Redesigning a minibinder against an Apilactobacillus helix-turn-helix domain-containing protein

Target sequence: MNKKLGTEIHKLRDSQKMSIRQLSTYADISASYLSRLENNKVSNKIKPSTIDKISKALHISSKELYEAAGYNDLNNNEEKDIAQMIDNGDYMTFQGKELTDEDKELLKRLLRK

Starting binder, 67 residues: MTMAELLAEVRRSDAKFDKKFDAANKELGEAGDDDEADRRLIKRLERLDREYNRKFAEFRAKAQALQ

Predicted complex (target, then binder):
């Protein structure tokens, strides 16, 4: 589940000639955790705060990493109440792209309680 | 010791840690589905984290004492 995210982080870090130590320091996360993430050795869902910290340290929009993580992608989200996710303002994607406000409104109308 | 001398020492220390972290990171990427190798490499990375944090705290204390 986190393989695409880890590959994207490594690619971006390498393109900026940043060491794993430097990125971990800038993002305020452990280098061991970052190494596990880049090498697809983290199986659990990555927290939004961690994605935000890495994005900021890489000087990129967090959107790229959220999309790479498949975070709240409708295709991958089997366990969550979609209506609740929309009401919470969760970051959501479909087919790897961020849901539009129109999409969210359509989903709310389709799923109304 | 001057602040310039401390900065040079920090840079040398960071370069040494970069080599150790980069080596362990590469080995972890190459380990594949070997759970025992993964556990050893992750423990080595965790040890490097602790060592780096300890060393950096020493440098911070030295920098604060120089101000």
């Amino acid at each position: 589940m986190n393989k695409k995210l880890g590959t994207e982080i490594h690619k971006l870090r390498d393109s900026q000639k940043m060491s794993i130590r430097q990125l971990s320091t800038y993002a305020d996360i452990s280098a061991s955790y970052l190494s596990r993430l880049e090498n697809n050795k983290v199986s659990n869902k990555i927290k939004p705060s961690t994605i935000d910290k890495i994005s900021k340290a890489l000087h990129i929009s967090s959107k790229e990493l959220y999309e790479a993580a498949g975070y709240n992608d409708l295709n991958n989200n089997e366990e969550k109440d979609i209506a609740q996710m929309i009401d919470n303002g969760d970051y959501m994607t479909f087919q790897g792209k961020e849901l539009t406000d129109e999409d969210k409104e359509l989903l709310k109308r389709l799923l109304r309680k | 010791m001057t602040m310039a001398e401390l900065l040079a020492e920090v840079r040398r220390s960071d370069a040494k840690f970069d080599k150790k972290f980069d080596a362990a990171n590469k080995e972890l990427g190459e380990a594949g589905d070997d759970d025992e190798a993964d556990r050893r490499l992750i423990k080595r990375l965790e040890r490097l984290d602790r060592e780096y944090n300890r060393k950096f705290a020493e440098f911070r204390a030295k920098a604060q004492a120089l101000q």

Every structure and binding outcome here comes from computation, not measurement.

Round 1. The change was D to E at position 18, in the binder's first helix. D18 had hydrogen-bonded to target S19 and formed a salt bridge with R21. The resulting complex was predicted to be looser than with the parent sequence, here the starting binder. No reliable pose emerged, so it is only a guess that the longer acid fit poorly.

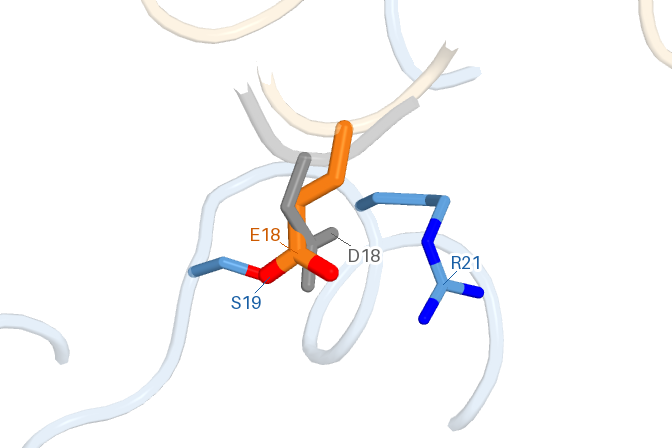
D to E at position 18 beside target S19 and R21, with the old side chain gray, the new one orange and target residues blue. Each close-up shows one of several predicted models, with close polar atoms joined by dashes; the discussion ignores those that don't recur across predictions.

Round 2. The binder was modified by K to R at position 43, a second-helix site with no lasting target contact. Predicted affinity rose sharply, and this became the parent sequence. R43 made no lasting contact either, but binder M3 and L7 now met target L107, and binder V10 met L106. That added hydrophobic contact probably helped, though how arginine brought it about is unclear.

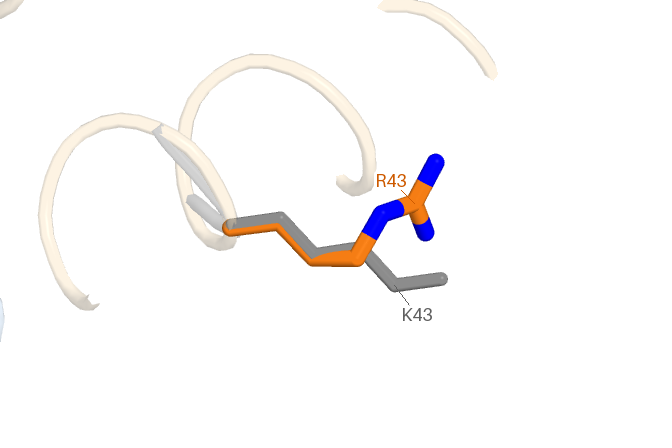
K to R at position 43, with the binders superposed and no target residue close enough to draw.

Round 3. This paired F to Y at position 21 with D to T at position 49. F21 had rested against target I20, R21 and A31, while D49 hydrogen-bonded to S32 and the backbone of A31 and S32. If both were adopted, the target was expected to be held far more weakly. Y21 kept its partners, but T49 only grazed A31. The lost hydrogen bonds are the likelier cause, although neither change was tested alone.

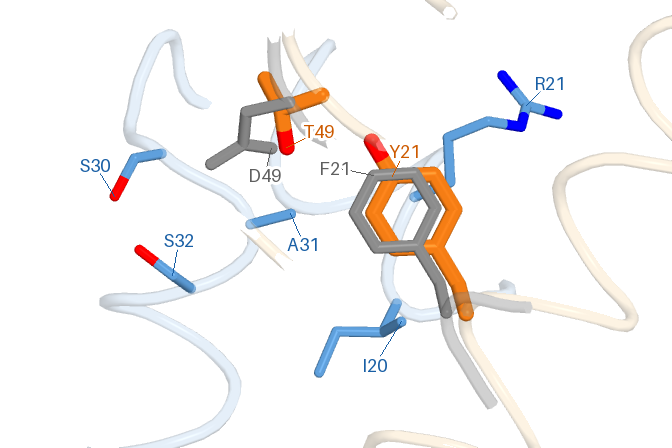
F to Y at position 21 and D to T at position 49, with target I20, R21, A31 and S32.

Round 4. With D to E at position 49, replacing that same hydrogen-bonding aspartate, the binder was predicted to grip about as well as before, and the parent sequence stayed. E49 lay against target S30 and A31 and still bonded to the A31 backbone. A carboxylate suits exposed backbone NH groups, which may explain why either acid served.

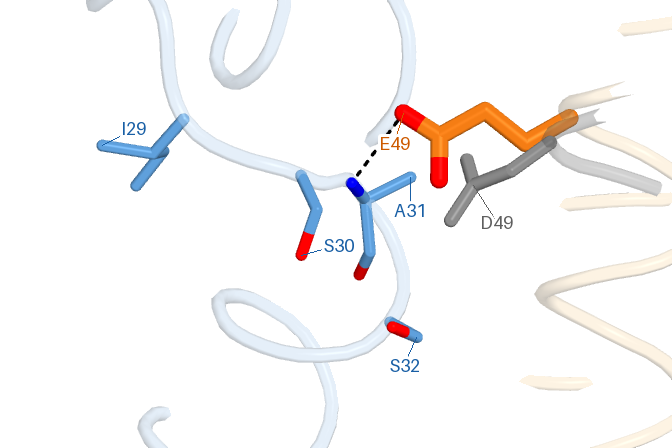
D to E at position 49, with target S30, A31 and S32.

Round 5. Next came Q to W at position 67, the binder's C-terminus, which had touched target L111. The variant was a worse predicted binder than the parent sequence. W67 reached both F94 and L111, and binder D14 gained a salt bridge to target R109, so the contacts do not explain the decline.

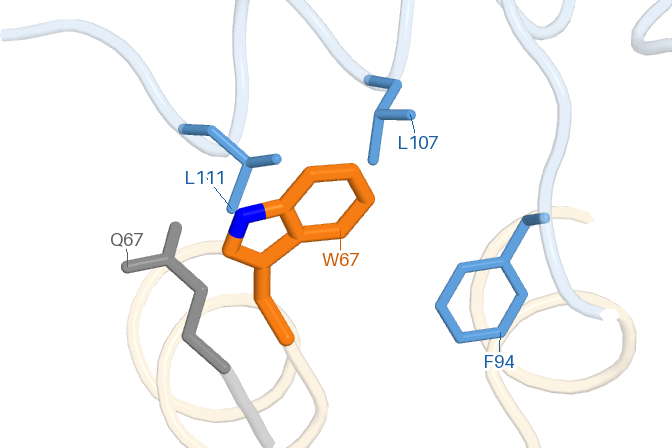
Q to W at position 67, with target F94, L107 and L111.

Round 6. The change was R to Q at position 60, in the second helix, where arginine had bonded to the target's R109 backbone and leaned on L110. The modelled complex was much looser. Q60 lost hold of the target, and binder M3, L7 and V10 lost their contacts with L106 and L107. In this parent sequence, R60 may have steadied that whole patch.

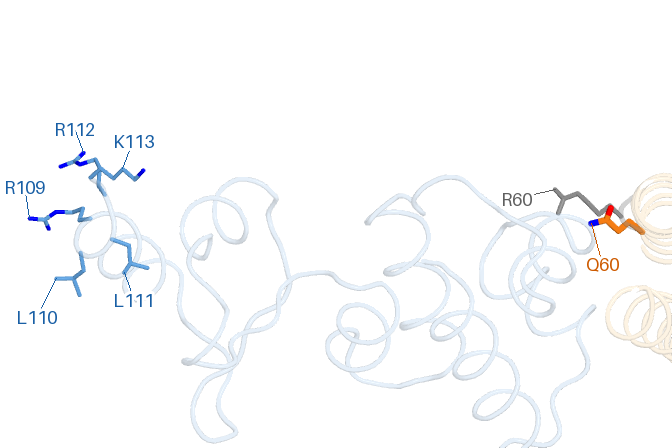
R to Q at position 60, with target R109 through K113.

Round 7. Two changes came together, N to H at position 25 and D to N at position 38. N25 had touched target I20 and hydrogen-bonded to S35 and N39, and D38 had formed a salt bridge with K41. Predicted affinity rose, and both entered the parent sequence. H25 kept the S35 and N39 bonds and added target E38, while binder N38 hydrogen-bonded to K41. Histidine can both donate and accept hydrogen bonds, which plausibly suits this polar site, but the credit cannot be divided.

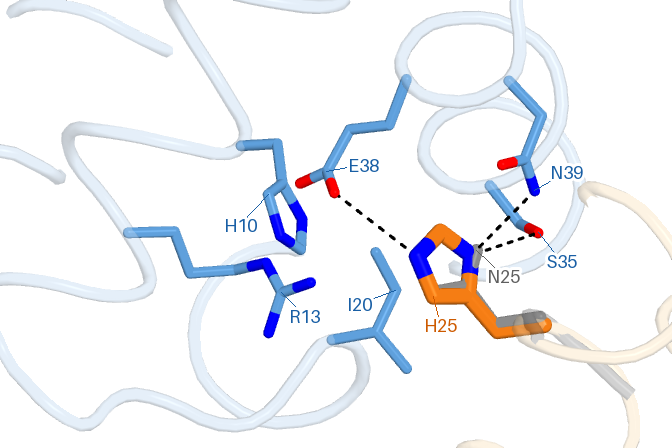
N to H at position 25, with target I20, S35, E38 and N39.

Round 8. This combined V to I at position 10, which had touched target L106, with D to S at position 18, the partner of target S19 and R21. The target was expected to be held more weakly. I10 additionally reached L110, but S18 lost the S19 bond and traded the R21 salt bridge for a hydrogen bond. Binder D14 also sat near the like-charged target E102. Together with round 1, this suggests that position 18 prefers a short acid.

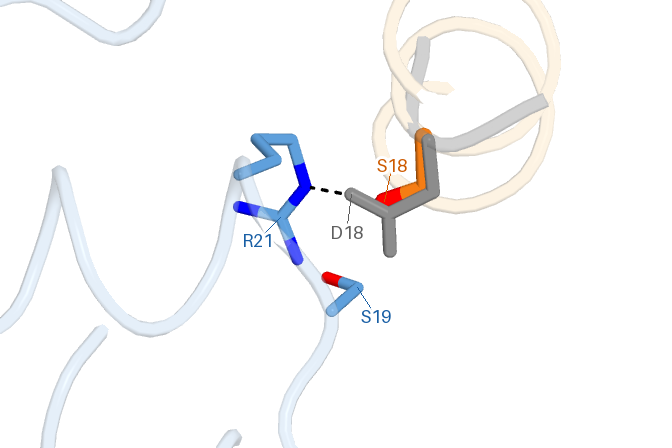
D to S at position 18, with target S19 and R21.

Round 9. R to Q at position 60 was tried on the updated parent sequence, where R60 touched target L110 and bonded to the backbone of R109, L110 and R112. The predicted grip was about the same, and R60 was retained. Q60 kept the R109 bond and L110 contact, and the L106 and L107 contacts survived. The cost in round 6 apparently depended on the surrounding sequence.

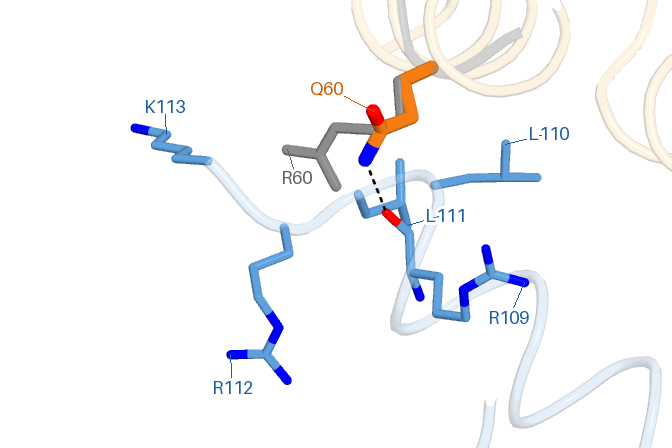
R to Q at position 60, shown among target R109 through K113.

Round 10. The changes were M to F at position 3 and H to K at position 25. M3 had nestled against target F94 and L107, and H25 had bonded to S35, E38 and N39. The variant was a far worse predicted binder. F3 lost its target contacts. K25 formed a salt bridge with target E38, but gave up the side-chain bonds to S35 and N39 and approached the positive R13. Either change could be responsible.

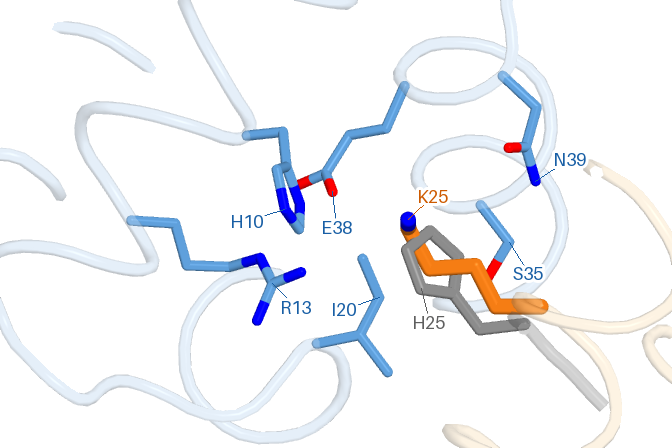
H to K at position 25, with target R13, S35, E38 and N39.

Round 11. The change was E to Y at position 46, which had only brushed target S32. The complex was predicted to be no different in tightness, so E46 stayed. Y46 settled against S32 while binder D49 lost contact with S30 and A31, perhaps an even trade.

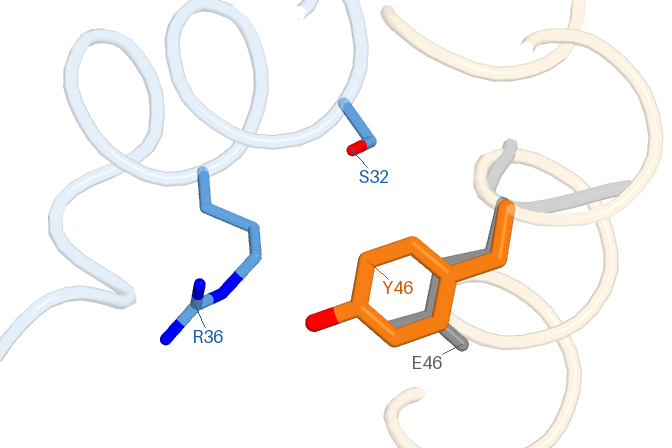
E to Y at position 46, with target S32 and R36.

Round 12. This joined D to E at position 22, which had skimmed target S19 and I20, with R to K at position 60, the partner of the backbone around target L110. Predicted affinity held steady, and neither was kept. E22 gained a salt bridge with R13 and a bond to the I20 backbone, while K60 kept only the L110 contact. The effects may have cancelled, or both may have been small.

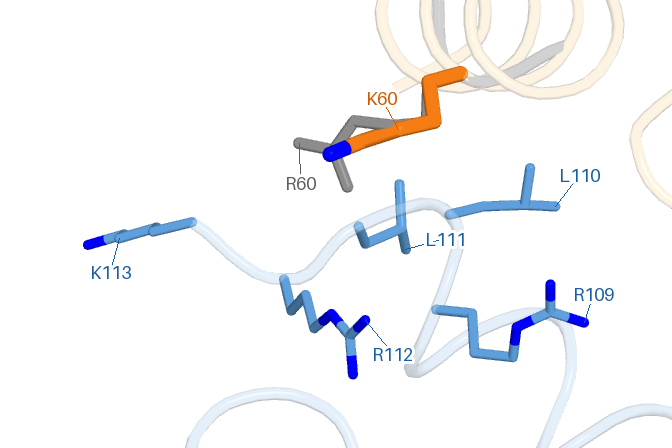
R to K at position 60, with target R109 through K113.

Round 13. The changes were H to W at position 25, within the network of target S35, E38 and N39, and Y to D at position 52. Y52 had lain against target R21 and hydrogen-bonded to both R21 and R109. A much weaker hold was predicted. W25 reached H10 and I20 but lost the side-chain bonds to S35 and N39, and D52 made only a salt bridge to R21. Either loss could have mattered.

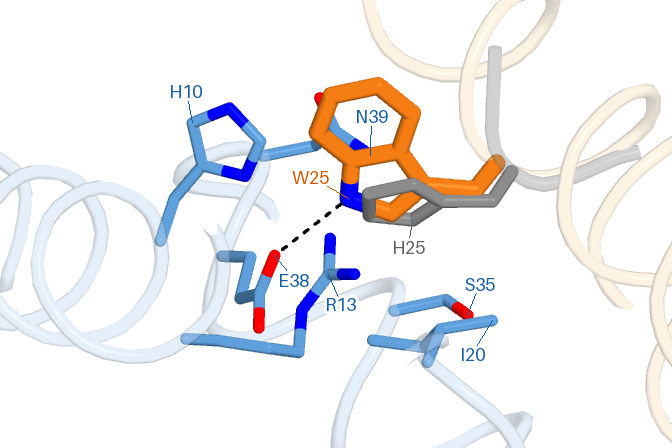
H to W at position 25, with target H10, I20, S35, E38 and N39.

Round 14. With D to A at position 22, removing a glancing contact with target S19 and I20, the modelled grip was about the same. The parent sequence was unchanged. A22 had no persistent partner, suggesting that the aspartate contributed little.

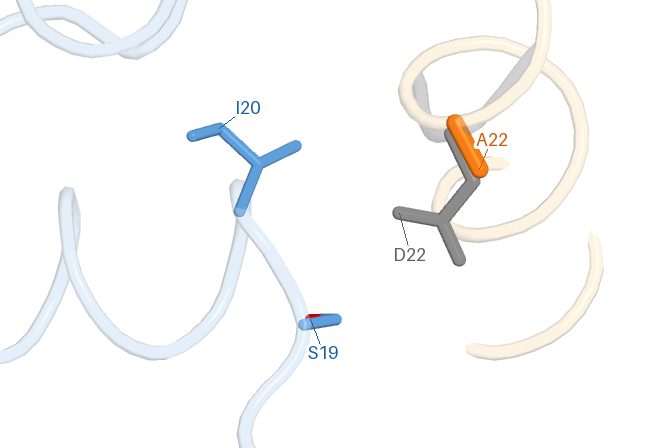
D to A at position 22, with target S19 and I20.

Round 15. This paired F to Y at position 56, which had rested on target R109 and L110, with R to K at position 60, which had bonded to the backbone there. The variant was as good a predicted binder as the parent sequence, which stayed. Neither new residue maintained contact, so these interactions seem dispensable in this background.

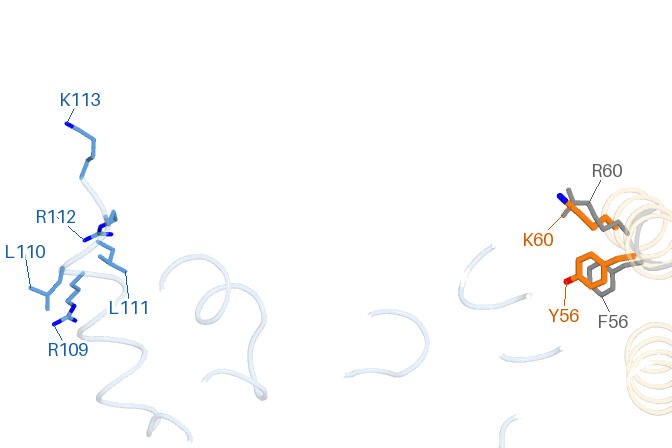
F to Y at position 56 and R to K at position 60, with target R109 through K113.

Round 16. The changes were R to K at position 11 and R to M at position 60. R11 had touched target E102 and paired with D103, and R60 had bonded to the backbone around L110. The complex was computed to be about equally tight, and neither was adopted. K11 preserved the D103 salt bridge and touched L106, while M60 lay against L110. Keeping the charge at position 11 may have sufficed.

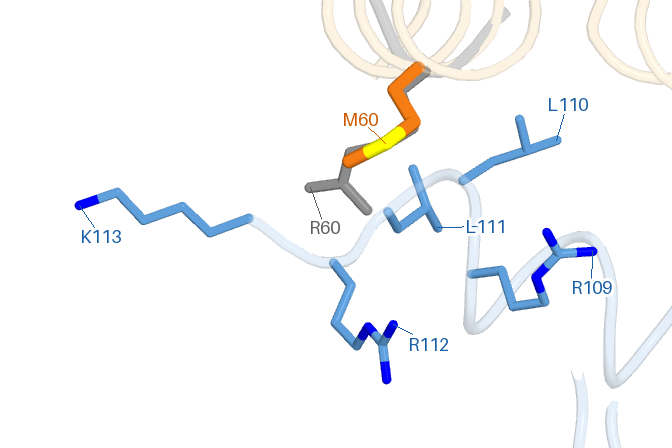
R to M at position 60, with target R109 through K113.

Round 17. The binder was modified by D to L at position 14, which had formed a salt bridge with target R21, and F to L at position 56, which had touched R109 and L110. Predicted affinity held steady, leaving the parent sequence in place. L14 still lay against R21, L56 lost contact, and binder Y52 swapped its R109 bond for one to T25. Binder D18 probably gave R21 enough of an acidic partner.

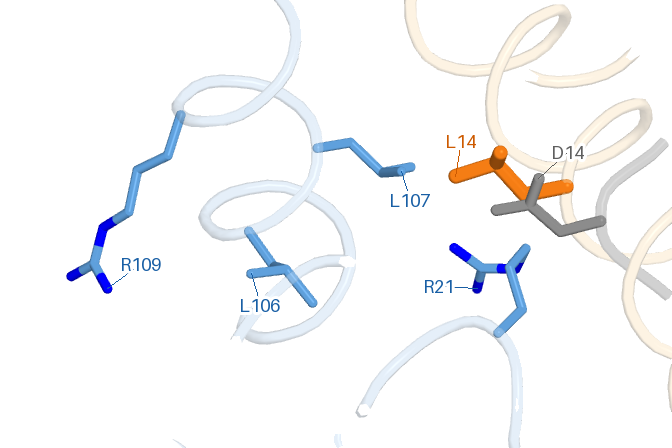
D to L at position 14, with target R21, L106, L107 and R109.

Round 18. This combined Y to D at position 52, which had linked target R21 and R109, with F to Y at position 56, beside R109 and L110. The target was expected to be held far more weakly. D52 paired with R21 and Y56 bonded to R109, but binder M3, V10 and D18 lost their contacts with L107, L106 and S19, respectively. Since Y56 was tolerated in round 15 and D52 also featured in round 13, losing the Y52 ring is the likelier cause.

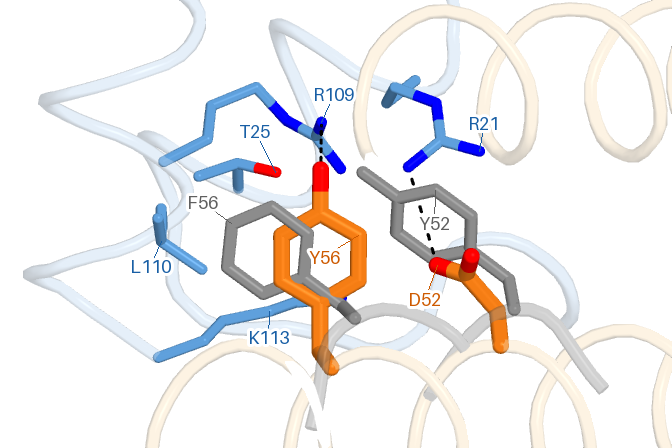
Y to D at position 52 and F to Y at position 56, with target R21, R109 and L110.

Round 19. The changes were T to V at position 2, which had no lasting contact, and A to F at position 63, which had touched target L110. The predicted grip was about the same, and neither was kept. Neither new residue engaged the target, and binder M3, R60 and Q67 lost contacts with L107, L110 and L111, respectively. The contacts do not explain why this cost so little.

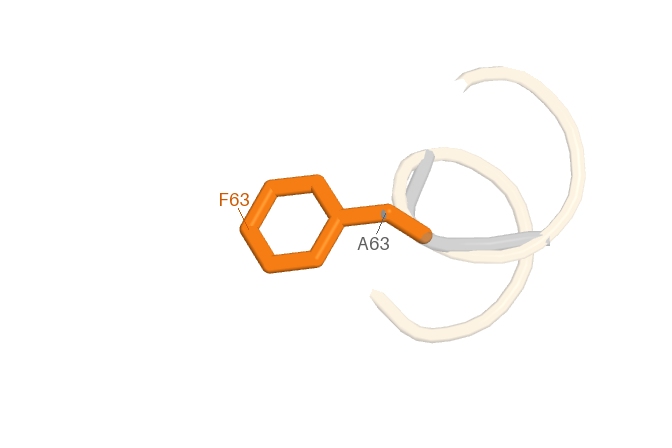
A to F at position 63, with the binders superposed and no target residue close enough to draw.

The best design came from round 7, carrying K to R at position 43, N to H at position 25 and D to N at position 38. It had a confidently modelled interface and was predicted to bind far better than the starting binder.

Final sequence: MTMAELLAEVRRSDAKFDKKFDAAHKELGEAGDDDEANRRLIRRLERLDREYNRKFAEFRAKAQALQ

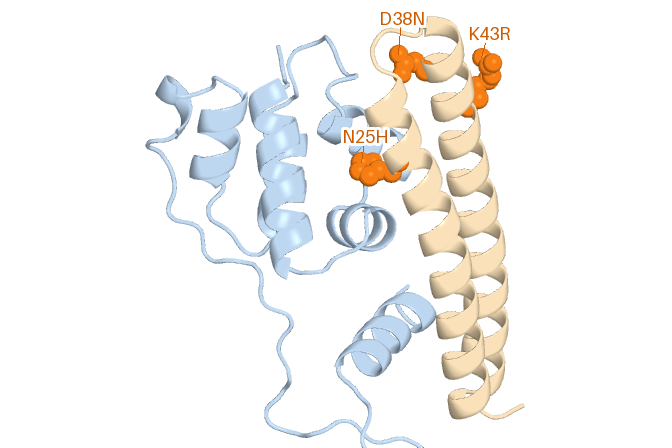
The final complex, with the target pale blue, the binder pale orange and the changed side chains as orange spheres.

The predictions favor a binder that covers two parts of this target. Around target S19 to K41, they favor a short acid at binder position 18 for S19 and R21, an acid at 49 for the A31 backbone, and aromatic rings at 21 and 52 against R21. Histidine at 25 suits S35, E38 and N39, and was favored together with asparagine at 38, facing K41. Near the target's C-terminus, they favor hydrophobic M3, L7 and V10 against L106 and L107, with R43 apparently helping indirectly. Binder positions 14, 22, 46, 56 and 63 look tolerant, as did 60 once H25 and N38 were present.

The predictions argue against glutamate at 18 and tryptophan at 67. Aspartate at 52 is a strong suspect, and serine at 18, threonine at 49, lysine or tryptophan at 25 and phenylalanine at 3 also call for caution, although all of these were tested only alongside another change.